The starting design was a 77-residue minibinder, three strands and a helix, set against a thiol-disulfide isomerase or thioredoxin from Tenacibaculum.

Target: MKRILVFTALLTVSSLLKAQTVVYTSNGNEMMSELSFKKERDIIKKKFSKIFKKEMFVGTKIKKIERRNDSIIHFISFDVKDKKSKKSKMESLLGKEFPNFKFKDITGKEISLESLKGKPTLINFWFTKCPPCIDEMPHLNKLKKKYNNSMNFISMTYENKDAVNKFLSKKEFNFKHIVDVKEFTDKLEIESFPLNVFLDENLKIKVLESGLPYQRVNGKMVIKSADSFEDIIKTLNIK

Starting binder: MKKKLLDLDFEISLAGHDKGEIKVTIKLPLGNIEVSIEYDPPGRPDKDDDDDEAYKEFRRFLDDLAEKIEEVYEDEE

Backbone model:
Amino acid sequence: MKRILVFTALLTVSSLLKAQTVVYTSNGNEMMSELSFKKERDIIKKKFSKIFKKEMFVGTKIKKIERRNDSIIHFISFDVKDKKSKKSKMESLLGKEFPNFKFKDITGKEISLESLKGKPTLINFWFTKCPPCIDEMPHLNKLKKKYNNSMNFISMTYENKDAVNKFLSKKEFNFKHIVDVKEFTDKLEIESFPLNVFLDENLKIKVLESGLPYQRVNGKMVIKSADSFEDIIKTLNIK
Amino acid sequence: MKKKLLDLDFEISLAGHDKGEIKVTIKLPLGNIEVSIEYDPPGRPDKDDDDDEAYKEFRRFLDDLAEKIEEVYEDEE
């Protein structure tokens, strides 16, 4: 009897010390074991390496971790890259005041960073031969028309006035246009376009986005809406 | 694991270097896959002088890439 009780107590103590099971999900409804998660990562790597005909690297972003009695739940998304990404200079400025500037717009009117204070601002960085920049312009024009009374809408490009005027003779882009800013974009290491920078009323960088997303509509990739940017604008205007 | 494609989002930027970037969000029942790659798209600066043809090639490239991704996930049903 004493030996059986000791053996039973050791078994129950051992059971109580068992580590919790780690599981993975993105939506909270469908769970993956750690083994299934590793297999899925390898499948994703194989598929995208084939599509892009080069080695792809698969990482995992943990959105949150929830603890339940017998499980540790990792809410994840997969990210697939052809190289290690590094944080851009603009990303390192998130939450900080936008770098100071004083420029003239395409009409010769002065625009300074200080002149933007008191309203949120969208700064769009673009160039004239940029198809994704061009494709988002109709949607950006609609956002400006809707929010022009409560927000500043400015574009910046390294190109000169003549190139921009030629473009505007063919395409509608209703922002205030600042040109010849190559030194400024080089200092900020802005090399990928479009880049959309959302400032709050205190000139702090709140959001960085590349462009509006293309979505599948009737077998074509098109920019369907500006909903993602409109959500950002609404958040900035609540303050 | 369910593999039916729910949605496909492309975010595209062009680098001031030789290559652009495409960010793809592939929405699946189990979760999203976010893809970032460097690529050489039609219509980037200094590639061609014919802006209309380069723009059409860019649009064709997007549609072709989307179709390739759809075929991968469609065939695994």

All structures and outcomes here were predicted by computation, and none was measured.

The binder's first strand made backbone hydrogen bonds to target Phe193 and Tyr214, and its third paired with the target strand carrying Phe78 and Val80. Its helix ran past target Pro131, Pro132 and Arg216 to a hydrophobic patch at target Phe48, Ile51 and Phe52. This design was the first baseline, meaning the best so far, on which each round's replacements were made.

Round 1, Phe10Ile + Ser13Thr + His17Asp + Leu30Lys, was predicted to come out about level with the baseline. Ile10 kept the backbone bond to target Tyr214 and the packing against target Met221, suggesting that a ring was unnecessary there. Thr13 and Lys30 gained neighbours, but Ile12 lost target Pro132 and Tyr214, and Asp17 stayed outside the interface. The baseline was kept.

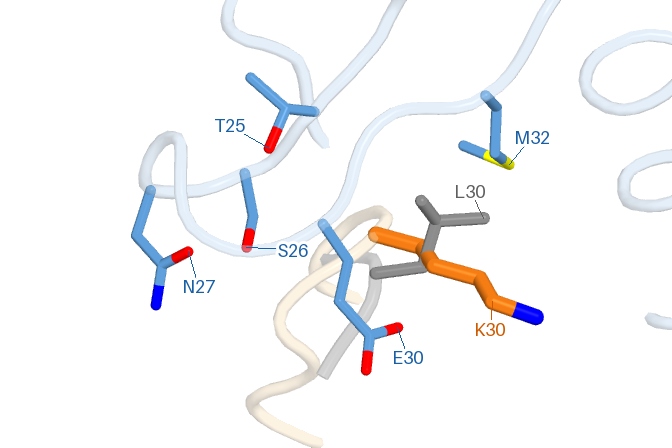
Leu30Lys near target Ser26, Glu30 and Met32, with the old side chain gray, the new one orange and target residues blue. These views use one predicted model apiece and draw its polar contacts as dashes; the text follows the consensus of the predictions, so the two can differ.

Following Leu14Glu + Glu34Ala + Tyr55Phe in round 2, predicted binding was reduced. Leu14 had nestled against target Phe127, Pro131 and Pro132; glutamate, costly to bury in such nonpolar surroundings, lost that packing and the backbone bond to target Phe193. Ala34 gave up a salt bridge to target Lys61, Phe55 lacked the hydroxyl for bonding to target Asp135, and the binder shifted. Any of these could have contributed.

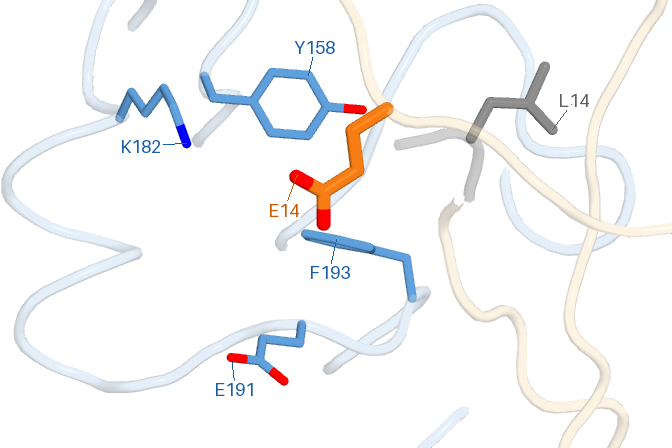
Leu14Glu near target Glu191 and Phe193, with the old binder laid onto the new pose.

In round 3, the computed outcome of Leu8Val + Ser36Asn + Phe58Trp was a large loss of binding. Asn36 bonded to target Asp79 but lost serine's backbone bond to target Asp82, perhaps loosening the strand pairing. Trp58 stayed on target Pro131 and Pro132 but here lost target Tyr214, while position 8 remained marginal.

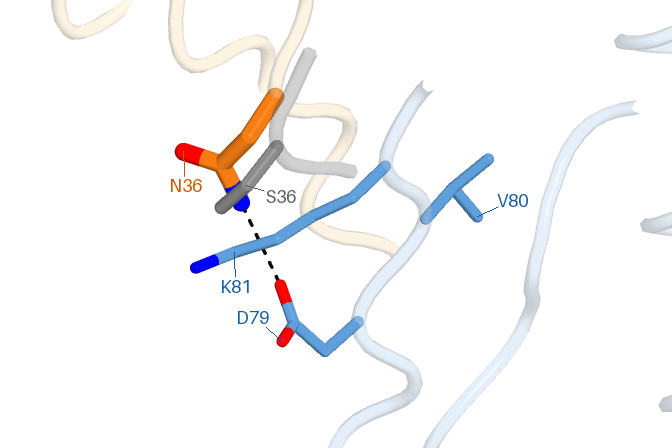
Ser36Asn beside target Asp79, Val80 and Lys81.

For round 4, Ile26Phe + Val35Ile + Glu38Lys + Glu70Arg, the modelled verdict was much worse binding. Positions 26 and 35 both came away from target Phe48. The charge reversals removed salt bridges to target Lys83 and Arg216, and left Arg70 facing the latter's positive charge. Poorer packing and repulsion were both plausible causes.

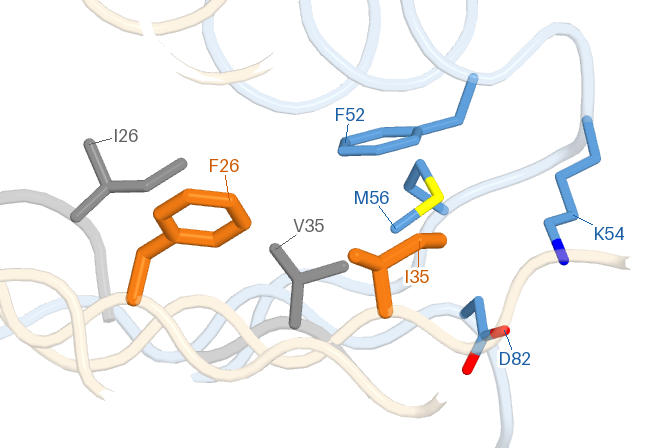
Val35Ile and Ile26Phe with target Phe52, Lys54, Met56 and Asp82, the old binder laid onto the new pose.

When round 5 put Met1Ser + Asp9Ser + Asp51Glu + Leu62Asp into the binder, predicted affinity fell sharply. The variant could not be placed reliably, so its contacts were unknown. Leu62 had rested against target Tyr214 and Met221, probably a poor setting for a carboxylate, and Asp9 had hydrogen-bonded to target Gln215.

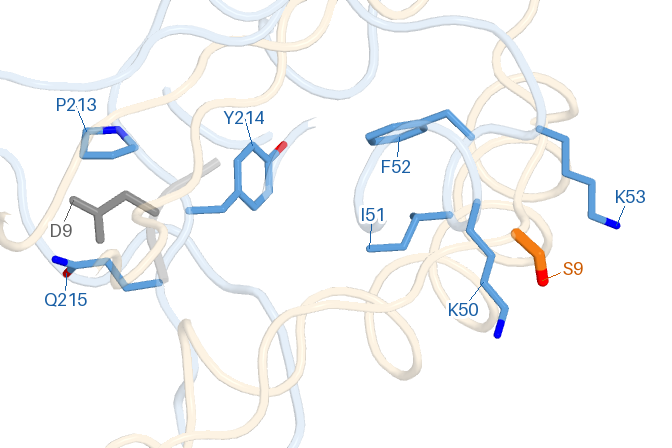
Asp9Ser with target Pro213, Tyr214 and Gln215, the variant laid onto the earlier design's pose.

Round 6, Leu30Arg + Pro45Asp + Leu65Ile, left expected affinity diminished. Leu30 had made a backbone bond to target Ser26 and leaned on target Glu30, whereas Arg30 only grazed them in this variant. Position 45 had scarcely been involved, and Ile65 still met target Phe52. The contacts did not single out a cause.

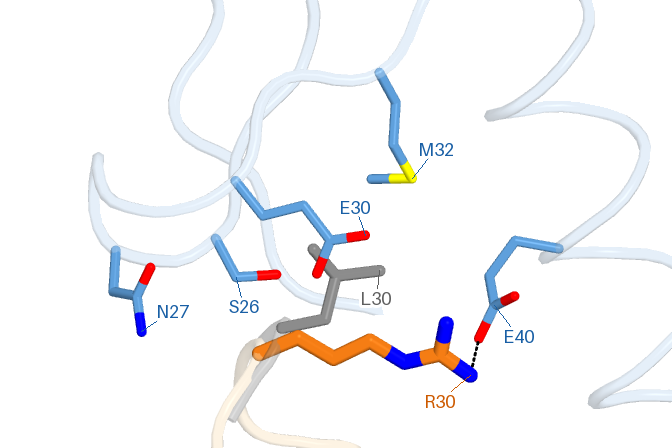
Leu30Arg near target Ser26, Glu30 and Glu40.

Round 7, Phe10Ile + Ile12Ala + Asn32Asp + Val72Leu, was predicted to finish ahead of the baseline. Leu72 kept valine's contacts with target Lys47 and Ile51 and also reached target Phe48, a plausible benefit of a longer hydrophobic side chain. Ile10 again preserved its contacts, while Ala12 lost target Tyr214 and Asp32 lost a backbone bond to target Phe78. No replacement could be credited alone, and all four entered the new baseline.

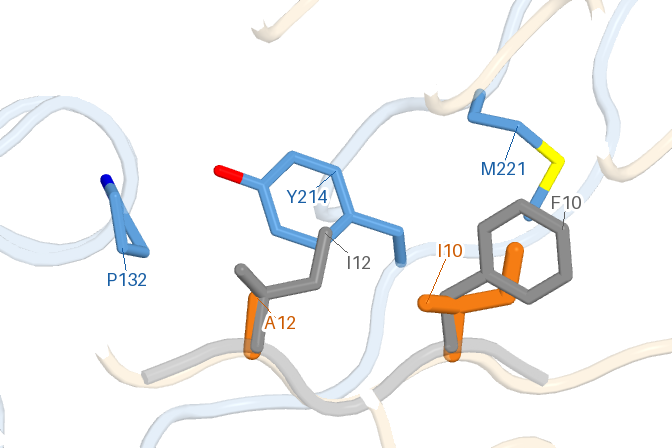
Phe10Ile and Ile12Ala with target Pro132, Tyr214 and Met221.

After Ala66Asn + Glu67Gln + Glu70Tyr + Leu72Ala in round 8, modelled binding was weaker. Tyr70 could not keep glutamate's salt bridge to target Arg216, and the short Ala72 no longer reached target Phe48. Since contacts at 66 and 67 hardly changed, those two losses were the likelier explanation.

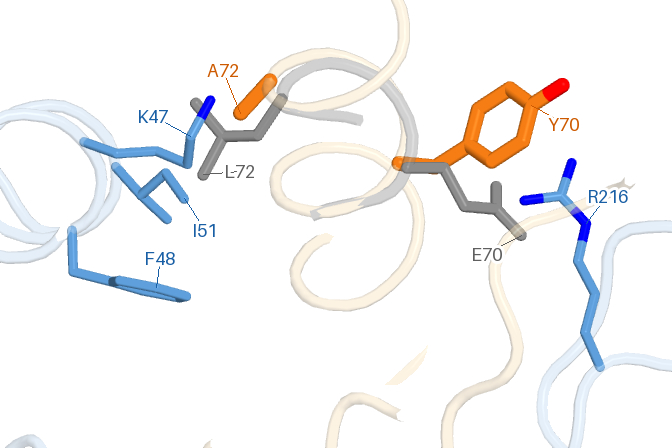
Leu72Ala and Glu70Tyr with target Lys47, Phe48, Ile51 and Arg216.

The predicted result of round 9, Ala15Gly + Gly16Ala + Phe58His + Glu70Asp, was no real change in binding. His58 hydrogen-bonded to target Tyr214, Ala16 added a backbone bond to target Glu191, and Asp70 preserved the salt bridge. However, Leu14 slipped off target Pro131 and Pro132, possibly cancelling any benefit. The round 7 baseline stood.

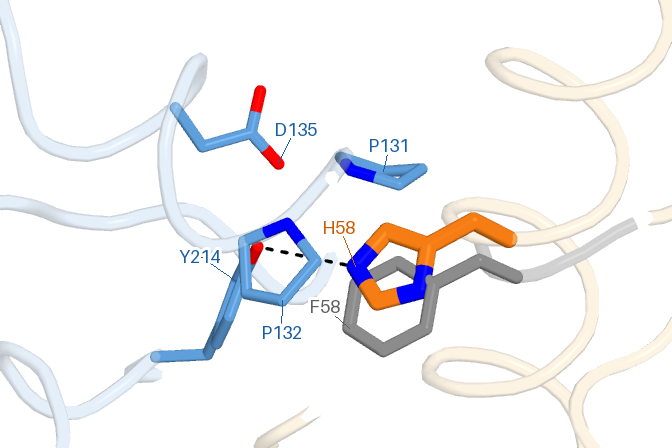
Phe58His among target Pro131, Pro132, Asp135 and Tyr214.

On Gly31Ala + Ile37Met + Leu72Ile + Tyr73Arg, in round 10, the computed verdict was far weaker binding. Ile72, branched closer to the backbone than leucine, held only target Ile51, and Arg73 lost tyrosine's light contact with target Phe48. Uncovering that patch may have outweighed new contacts from Ala31 to target Phe78 and from Met37 to target Asp82.

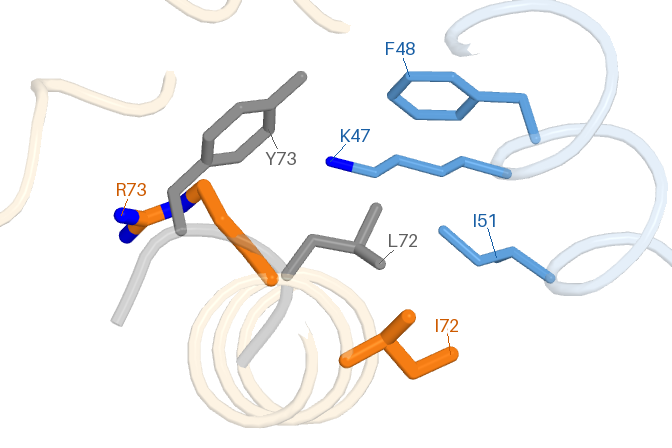
Leu72Ile and Tyr73Arg with target Lys47, Phe48 and Ile51.

When Ser13Trp + Pro29Thr + Ile33Glu + Phe58Tyr went in for round 11, expected affinity dropped steeply. Ile33 had lain against target Ile44; glutamate lost that hydrophobic contact and sat near target Glu40, where repulsion was likely. Thr29 lost a backbone bond to target Asn27, and the binder shifted. Trp13 still touched target Ser192, and Tyr58 added a hydrogen bond to target Tyr214 without rescuing the set.

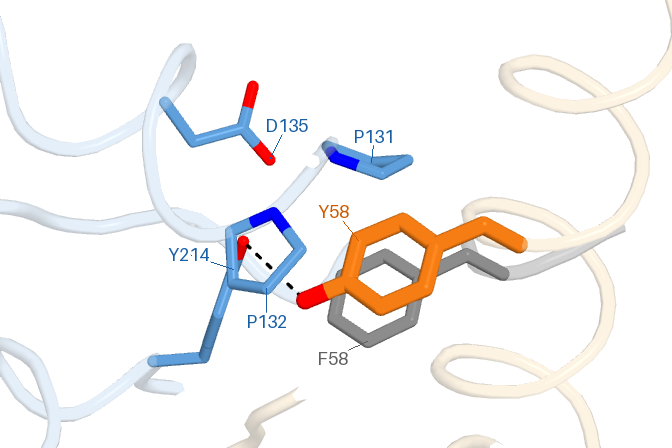
Phe58Tyr among target Pro131, Pro132, Asp135 and Tyr214.

Round 12, Ala12Leu + Val35Met + Ala54Trp + Glu67Trp, left computed affinity below the baseline. Leu12 reached target Tyr214, Trp54 met target Lys129 and Pro131, and Met35 kept valine's partners. These contacts did not explain the decline, although elsewhere Ile26 lost target Phe48 and the loop's backbone bonds rearranged.

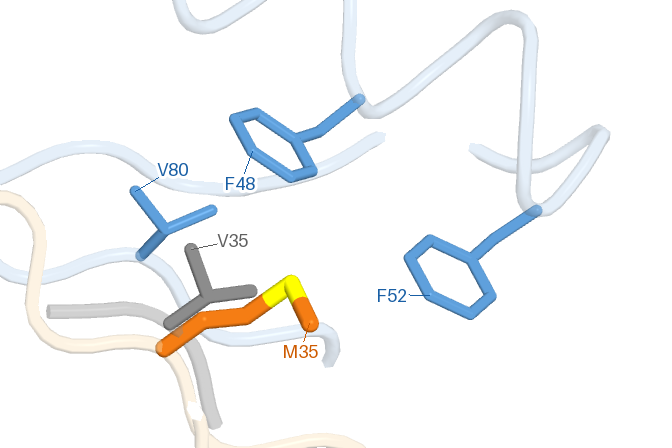
Val35Met against target Phe48, Phe52 and Val80.

Round 13, Glu11Lys + Ala66Gln + Glu67Asp, was predicted to fall behind the baseline. Lys11 turned a like-charge encounter with target Glu209 into a salt bridge but lost the hydrogen bond to target Ser210. Asp67 paired with target Arg216, and Gln66 kept alanine's partners, while nearby Asp63 lost its bond to target Met221. Exposed salt bridges often earn little, because water already stabilizes both charges.

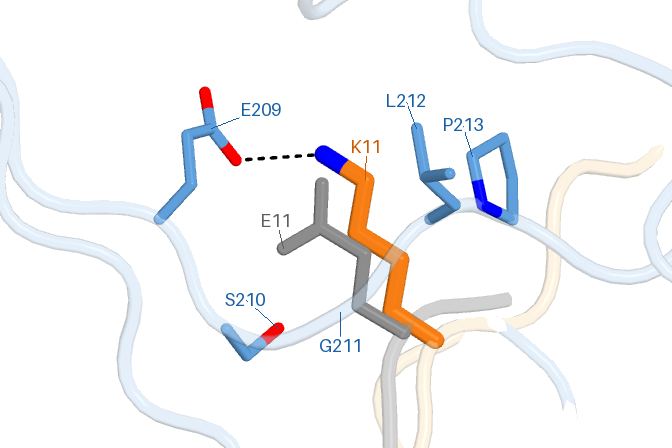
Glu11Lys beside target Glu209, Ser210 and Pro213.

Following Leu30Arg + Ser36Asp + Tyr55Gln + Phe58Trp in round 14, predicted binding was enhanced. Arg30 formed salt bridges with target Glu30 and Glu40, and Asp36 kept both backbone bonds. Gln55 retained the bond to target Asp135 and added one to the backbone of target Pro131, while Trp58 covered both target prolines and hydrogen-bonded to target Tyr214. Arg30 and Trp58 had each appeared in a losing set without these bonds, so their value probably depended on context. All four were carried forward.

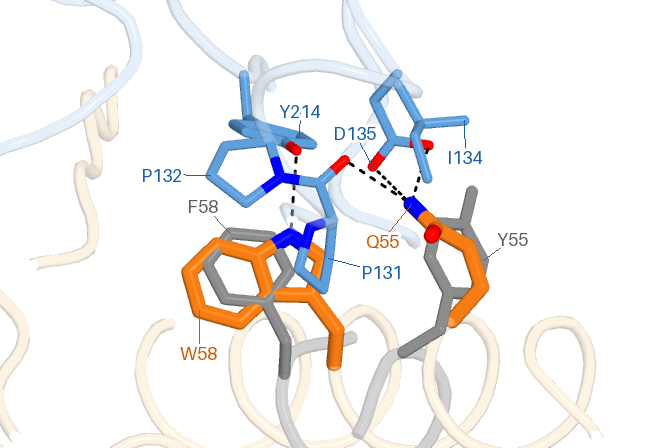
Phe58Trp and Tyr55Gln with target Pro131, Pro132, Ile134, Asp135 and Tyr214.

In round 15, the modelled outcome of Gly16Pro + Gly31Leu + Ile37Phe was a gain in binding. Both glycines had merely brushed the target. Now Pro16 sat against target Phe127, Tyr158 and Phe193, and Leu31 against target Met32, Glu40 and Phe78, plausibly adding buried surface while stiffening the loops. Phe37 kept target Phe52 and Asp82 but lost target Met56. All three joined the baseline.

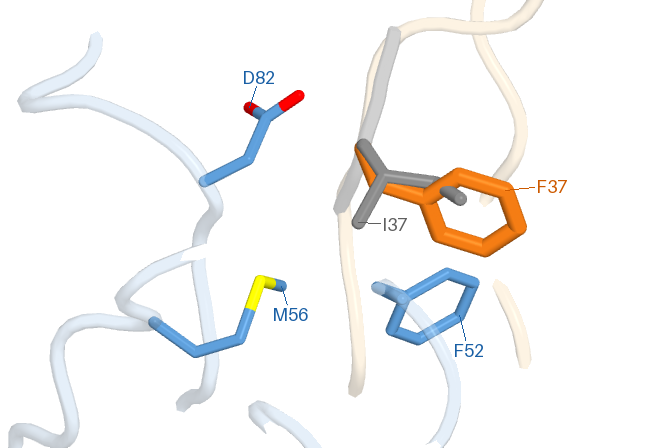
Ile37Phe with target Phe52, Met56 and Asp82.

The best design combined rounds 7, 14 and 15. It had a confidently modelled interface and was predicted to bind far better than the start.

Final binder: MKKKLLDLDIEASLAPHDKGEIKVTIKLPRLDIEVDFEYDPPGRPDKDDDDDEAQKEWRRFLDDLAEKIEELYEDEE

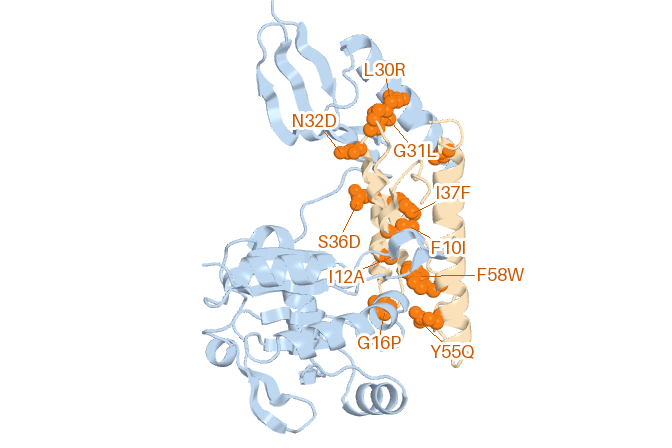
The final complex, with the target pale blue, the binder pale orange and side chains that differ from the start as orange spheres.

Overall, the predictions favored backbone pairing on two fronts: binder positions 10 and 14 with target Tyr214 and Phe193, and positions 32 to 36 along target Phe78 to Asp82. They favored hydrophobic side chains at 26, 33, 35 and 72 around target Phe48, particularly leucine at 72, with Leu14 and an aromatic residue at 58 over the target prolines, and Leu62 against target Tyr214 and Met221. The preferred loops carried Pro16, Arg30 and Leu31, and the helix offered a hydrogen-bond donor at 55 for target Asp135 and acids at 63 and 70 for target Arg216.

Because replacements always came in groups, each preference remained an inference. The predictions argued against charges at hydrophobic positions 14, 33 and 62, against reversing the acids at 38 and 70, and against adding bulk or salt bridges at the expense of existing packing and backbone bonds.